Interviewer: What surface does this minibinder cover?

Designer: It lies across both lobes of the calcium sensor calmodulin, on hydrophobic, methionine-rich patches bordered by acidic residues.

Interviewer: The target sequence is: MADSLTEEQIAEFKEAFSLFDRDGDGTITTKELGTVMRSLGQNPTEAELLDMIHEVDADGNGTIDFPEFLTMMARKMKDTDSAEEIKEAFKVFDKDGNGFISAAELRHIMTNLGEKLTDEEVDEMIREADVDGDGQINYDEFVDMMMAK

The starting binder, with four helices, is: SSEEAVQELLAIYWFAKRQRRKIRNEEEVREVLRRLERMRENAEADIARRLLTRVVERLNRLKESGDFSVESVKRALKRLLSVITIIFIVAR

This is the structural model for those sequences.
């Protein structure tokens, strides 16, 4: 499972692990995991967090180390690609669950924290994505377009 | 808010993806670092700020070691894209 990872992939997972390990003590607690999940729009219960790590938490102490994190990730990453994960993240903005977001919302998402693409660049991408010109963007198609470039 | 954190991570993602394809010379490479620094200053979500801090630190280490190039920055941006994807996988 995790045995087939390249050194580059291991380094990527290590960097992600370090972001969750706020104390820098080499473990991720259920509290730290829950904090990150809630910040990304999930609402796990404490029982759900414990179940998530239970299969890899040999000590039963509510923490996971890096090897255990890799095992957990191997289970979560089955047949995953980055485009599908980005599309899934867009769902937080899709209040109706209909596969569309407004052009205004997409423009807001494309703003890069005070350092932005020019308004012309954003307008062009939105114009390409809004095929019907109705102000509604199919974000699956938008993500596929952006990933092809 | 949760929308804020996702929004900020997506903004970083699209910036990194576009810049990885676009940069061609040392001036553009230096501009990538300056823009990441500004994004770090403006980030409100904790996960986004910590992610940006780490990538800025990595790029500064490349500068100090003399390895600050189009290719090394493209590799750093590739890693940034992968880490954001992993963050979303964990939270799913």
């Amino acid at each position: 499972m995790a045995d087939s990872l390249t050194e580059e992939q291991i380094a990527e997972f290590k960097e992600a692990f370090s972001l969750f390990d706020r104390d820098g003590d080499g473990t991720i607690t259920t509290k730290e995991l829950g904090t990150v999940m809630r910040s990304l729009g999930q609402n796990p219960t404490e029982a759900e967090l414990l179940d998530m790590i239970h299969e890899v938490d040999a000590d039963g102490n509510g923490t996971i180390d890096f090897p255990e994190f890799l095992t957990m990730m191997a289970r979560k990453m089955k047949d995953t690609d980055s485009a599908e994960e980005i599309k899934e993240a867009f769902k937080v903005f899709d209040k109706d669950g209909n596969g569309f977001i407004s052009a205004a919302e997409l423009r807001h998402i494309m703003t890069n924290l005070g350092e932005k693409l020019t308004d012309e660049e954003v307008d062009e991408m939105i114009r390409e994505a809004d095929v019907d010109g109705d102000g509604q963007i199919n974000y699956d198609e938008f993500v596929d377009m952006m990933m092809a470039k | 808010s949760s929308e804020e954190a996702v929004q900020e991570l997506l903004a970083i993602y699209w910036f990194a993806k576009r810049q990885r394809r676009k940069i061609r010379n040392e001036e553009e490479v230096r501009e990538v670092l300056r823009r990441l620094e500004r994004m770090r200053e403006n980030a409100e979500a904790d996960i986004a700020r910590r992610l940006l801090t780490r990538v800025v630190e990595r790029l500064n280490r490349l500068k100090e070691s003399g390895d600050f190039s189009v290719e090394s920055v493209k590799r750093a941006l590739k890693r940034l894209l992968s880490v954001i994807t992993i963050i979303f996988i964990v939270a799913r």

Designer: Every structure and binding effect we discuss is computed, not measured.

Interviewer: Is A91S, in helix 4, enhancing, neutral or detrimental?

Designer: Detrimental, by prediction, so the starting design remains our template, the best so far. Both side chains rest against target M37 and L40, and those greasy neighbours probably suit a methyl better than a hydroxyl.

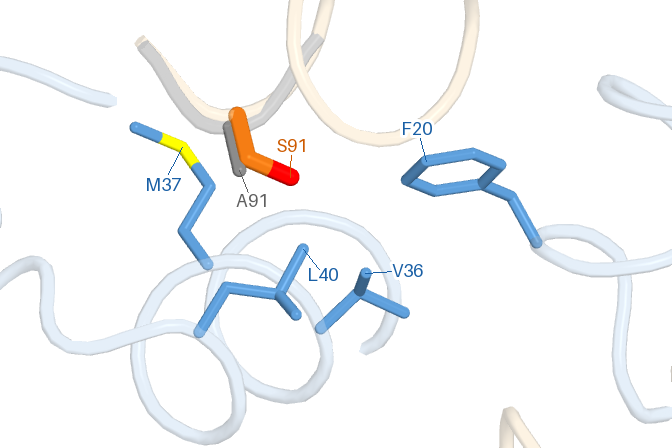
A91S is shown with the old side chain gray, the new one orange, and target F20, V36, M37 and L40 blue. In every panel, a dashed line is a polar contact in that particular model; only those that persist from model to model count as bonds in the text.

Interviewer: Does T85E, in the same helix, weaken or strengthen binding?

Designer: It strengthens predicted binding, and this mutant becomes the template. Threonine touches target S82 and E85, whereas glutamate touches target S82 and I86. It forms no salt bridge, so the benefit may come from replacing a beta-branched residue with one better suited to a helix.

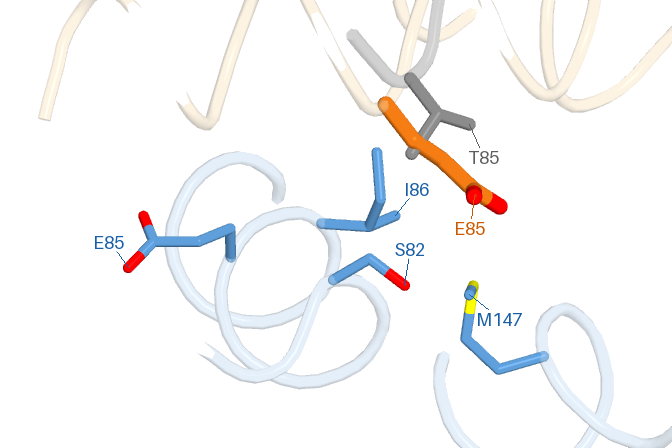
T85E is shown beside target S82, E85, I86 and M147.

Interviewer: Is my colleague right that Q7A, in helix 1, binds more poorly than the template?

Designer: No, it is predicted to bind more strongly, and the swap is kept. Glutamine contacts target V92, F93 and I109 and hydrogen-bonds to E105; alanine retains only F93. Binder E3 and V6 now reach that ring too, suggesting that a small residue lets the helix settle.

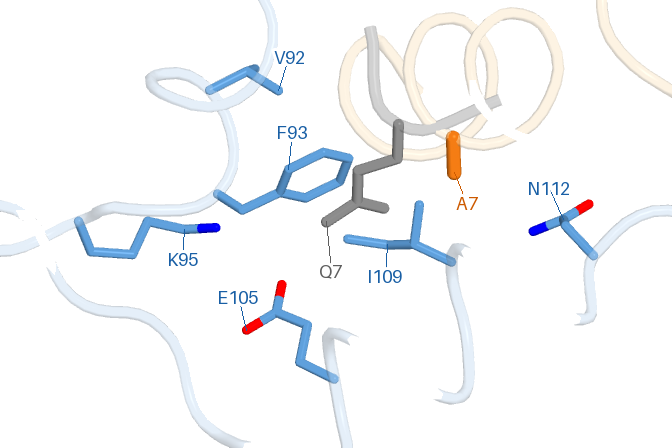
Q7A is shown among target V92, F93, E105 and I109.

Interviewer: How would you classify S82R, in helix 4?

Designer: Neutral in the model, so the template stands. Serine's hydrogen bond to target E12 becomes a salt bridge, while binder R79 loses its bridge to target E8. The changes may cancel.

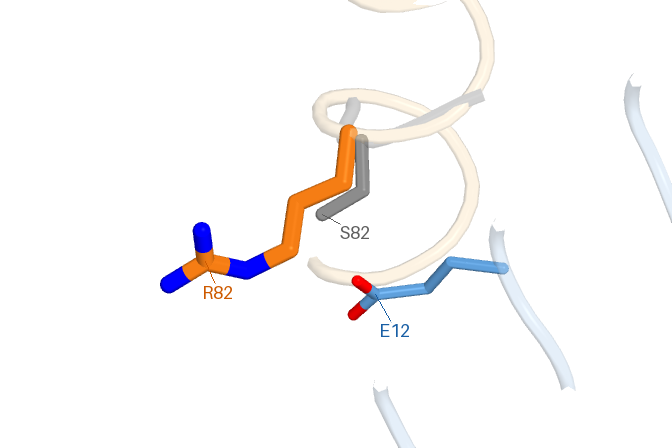
S82R is shown next to target E12.

Interviewer: Does A7E loosen or tighten binding?

Designer: It loosens modelled binding, so alanine stays. Glutamate trades target F93 for V92 and I109 and pairs with K95, but also approaches the target's E105. Repulsion and the cost of placing a charge beside hydrophobic residues plausibly outweigh the salt bridge.

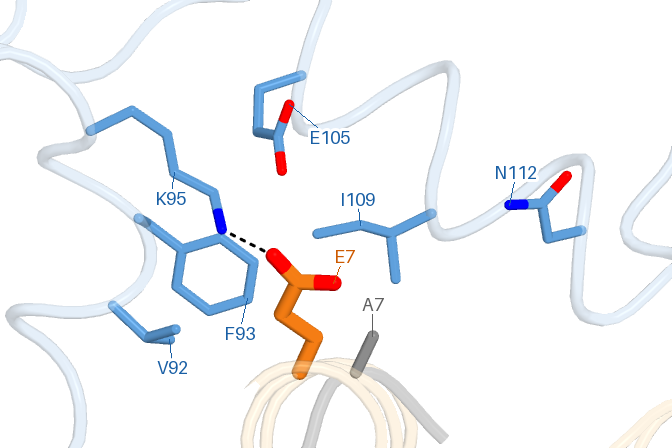
A7E is shown with target V92, F93, K95, E105 and I109.

Interviewer: My colleague expects poorer binding from S2A, at the start of helix 1. Do you agree?

Designer: No, computed binding is comparable, and serine remains. Either residue lies against target L40, so the hydroxyl seems dispensable.

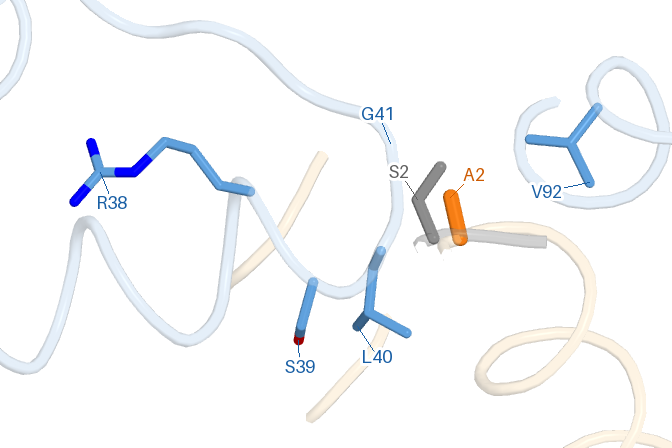
S2A is shown near target S39, L40 and G41.

Interviewer: Is the binder swap E85L enhancing, neutral or detrimental?

Designer: Neutral, as predicted, and the template keeps glutamate. Contact shifts from target S82 to I86. Leucine and glutamate both favor helices, which fits the idea that helix preference matters more here than charge.

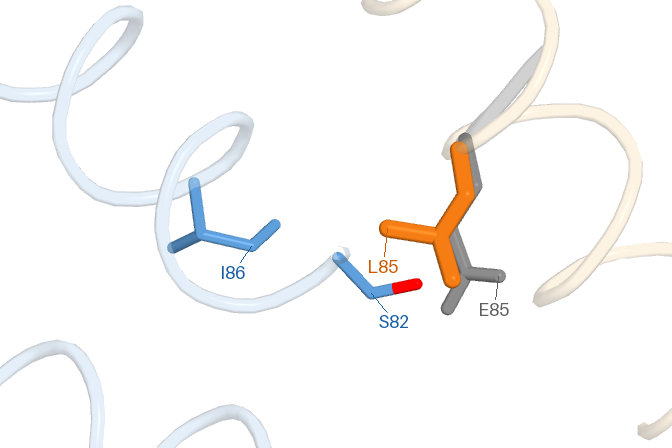
E85L is shown alongside target S82 and I86.

Interviewer: Does E4R + V6I + A11M, all in helix 1, weaken or strengthen binding?

Designer: It strengthens binding in the prediction, and all three swaps enter the template. Binder E4 has no lasting partner, whereas R4 touches target L113 and hydrogen-bonds to the backbone of N112. Binder I6 keeps valine's target neighbours, L40, A89, V92 and F93. At position 11, alanine meets only target N112, while methionine reaches M110, L113, K116 and L117. Its flexible, nonpolar chain looks well suited to that patch, but no swap can be credited separately.

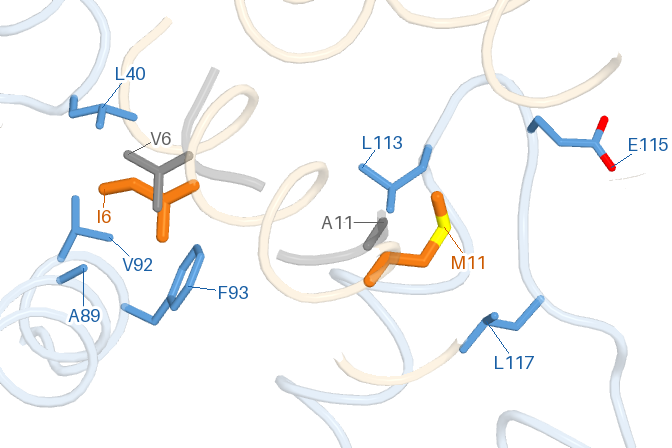
V6I + A11M is shown with target L40, A89, V92, F93, L113 and L117.

Interviewer: Is it true, as my colleague thinks, that S2R binds more poorly than this template?

Designer: Yes, the prediction agrees, so the swap is dropped. Arginine leaves target L40 for G41, and binder R92 loses a backbone hydrogen bond to target Q42. Since serine and alanine both serve, this corner may prefer something small.

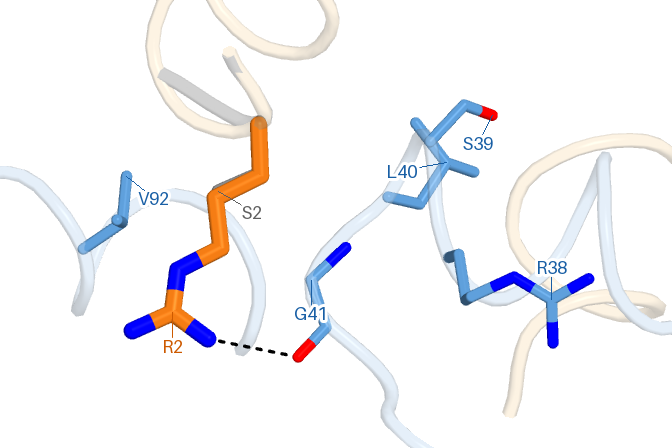
S2R is shown beside target R38, L40 and G41.

Interviewer: How do you classify A5G, in helix 1?

Designer: Strongly detrimental in the model, and we keep alanine. Both residues only graze target S39 and L40, so their own contacts don't explain it. Glycine may destabilize the helix, which would fit binder S2 and E3 slipping off target L40 and F93.

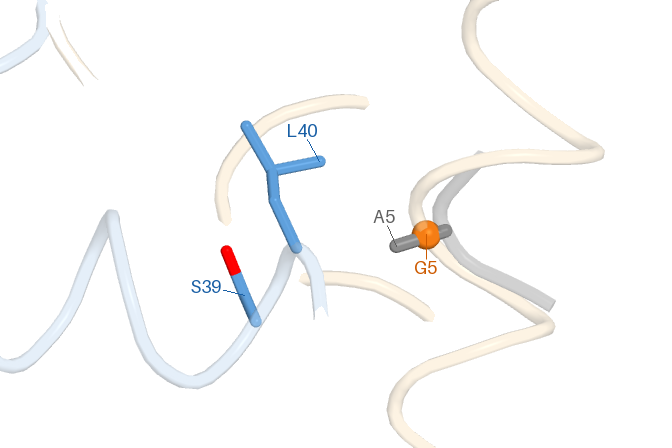
A5G is shown near target S39 and L40.

Interviewer: Does A7R weaken or strengthen binding?

Designer: It weakens predicted binding, leaving the template unchanged. Alanine now only brushes target F93, I109, M110 and L113. Arginine presses on F93 and I109, but binder R4 loses its hydrogen bond to target N112. Glutamine, glutamate and arginine all trail alanine, suggesting that long polar chains fit poorly whatever their charge.

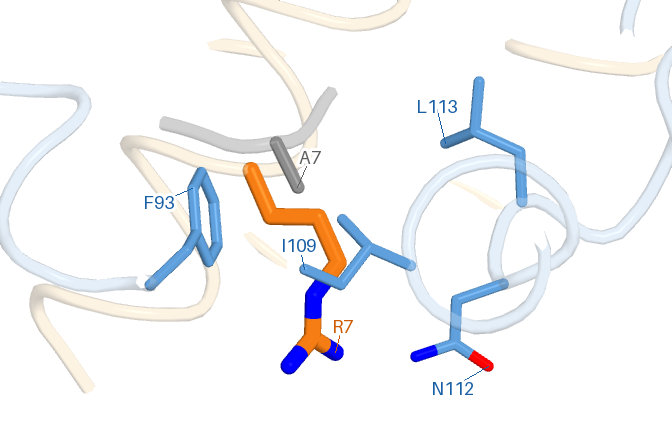
A7R is shown among target F93, I109, N112 and L113.

Interviewer: My colleague suspects that F88E, in helix 4, binds more poorly. What is your opinion?

Designer: Your colleague is right: predicted binding is far weaker, so phenylalanine stays. Its ring covers target I86 and A89, while glutamate holds only I86. Putting a carboxylate on this nonpolar surface is probably costly.

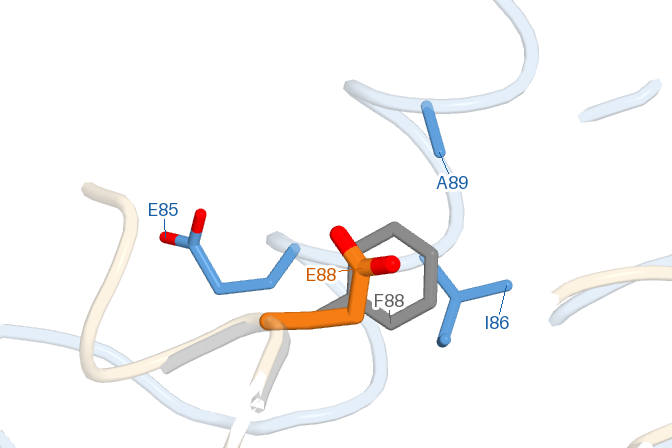
F88E is shown against target E85, I86 and A89.

Interviewer: Is A7V + R50I + R54E enhancing, neutral or detrimental?

Designer: Highly detrimental, by computation, and none is kept. Valine makes firmer contact than alanine with target F93, I109 and L113. In helix 3, isoleucine still touches target R22 but gives up R50's packing and hydrogen bond with target L19. R54E removes a salt bridge to target E15 and leaves only a glancing contact with L19. A looser helix 3 is a plausible cause, though the swaps aren't separated.

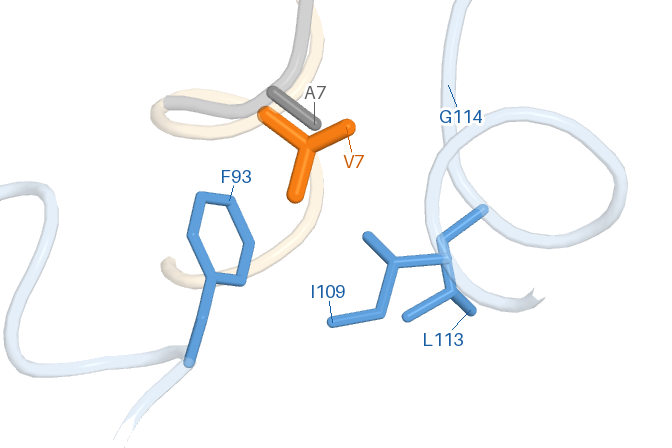
A7V is shown with target F93, I109, L113 and G114.

Interviewer: Does W14N, in helix 1, loosen or tighten binding?

Designer: It loosens modelled binding greatly, so tryptophan remains. The indole spans target L117, E121, E124, M125 and M146 and hydrogen-bonds to E128. Asparagine touches target M110, M125 and M146, and is probably too small and polar to fill that methionine-lined pocket.

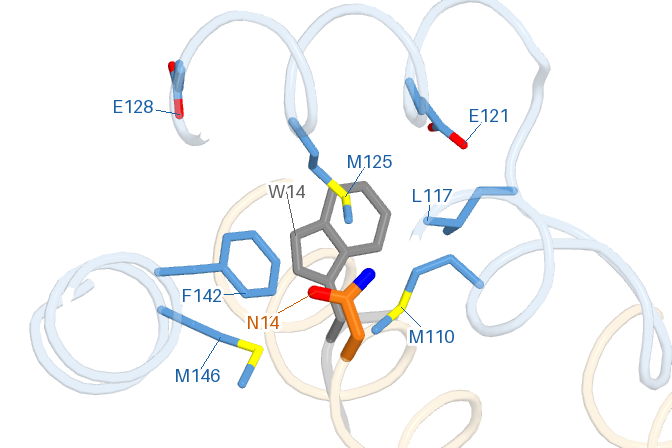
W14N is shown among target M110, L117, M125, E128 and M146.

Interviewer: Does M11A + R18Y + N42K bind more poorly than the template, as my colleague believes?

Designer: Yes, far more poorly in the prediction, and the mutant is set aside. Alanine keeps target M110 and K116 but loses L113 and L117. Further along helix 1, tyrosine touches target L117 and E121 and hydrogen-bonds to E124, but forfeits arginine's salt bridges to both glutamates. In helix 2, asparagine rests on target G114 and E115, which lysine merely skims. Lost packing and lost charge pairing could both contribute.

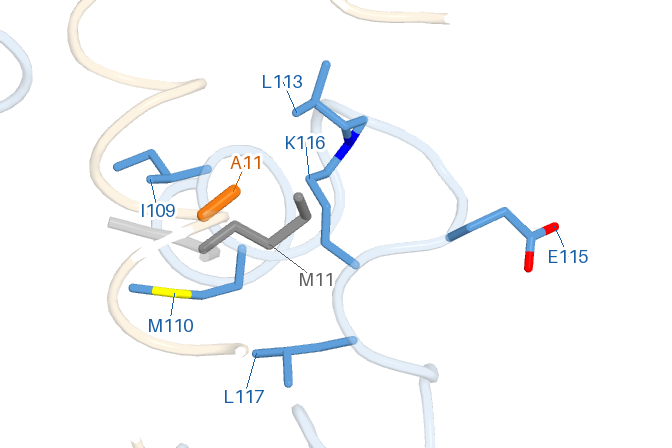
M11A is shown beside target M110, L113, K116 and L117.

Interviewer: Which design comes out best overall?

Designer: The one carrying E4R + V6I + Q7A + A11M + T85E. It is predicted to bind far better than the start, with a confidently modelled interface.

Its sequence is: SSERAIAELLMIYWFAKRQRRKIRNEEEVREVLRRLERMRENAEADIARRLLTRVVERLNRLKESGDFSVESVKRALKRLLSVIEIIFIVAR

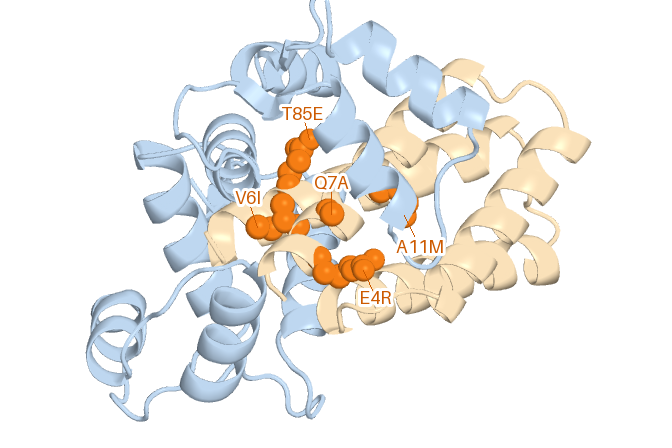
The whole final complex is shown with calmodulin pale blue, the binder pale orange, and side chains that differ from the start as orange spheres.

Interviewer: What does this target want from a binder?

Designer: The predictions favor hydrophobic anchors on helices 1 and 4. The clearest are binder W14, in the pocket around target M125 and M146, and binder F88, over target I86 and A89. Binder I6 and M11 add nonpolar packing, though their support comes jointly with R4. Binder I86, I89 and V90 gather around target M73, but no mutant probes them.

Around that core, the models pair binder R18 with target E121 and E124, and binder R54 with target E15. Those arginines look worth keeping, although the evidence comes from combined swaps, and a new salt bridge at binder position 82 brings no predicted gain.

Elsewhere on the binder, the predictions favor alanine at 5, 7 and 91, a small residue at 2, and glutamate or leucine over threonine at 85. They argue against arginine at 2, glycine at 5, long polar chains at 7, and polar replacements at 14, 88 and 91.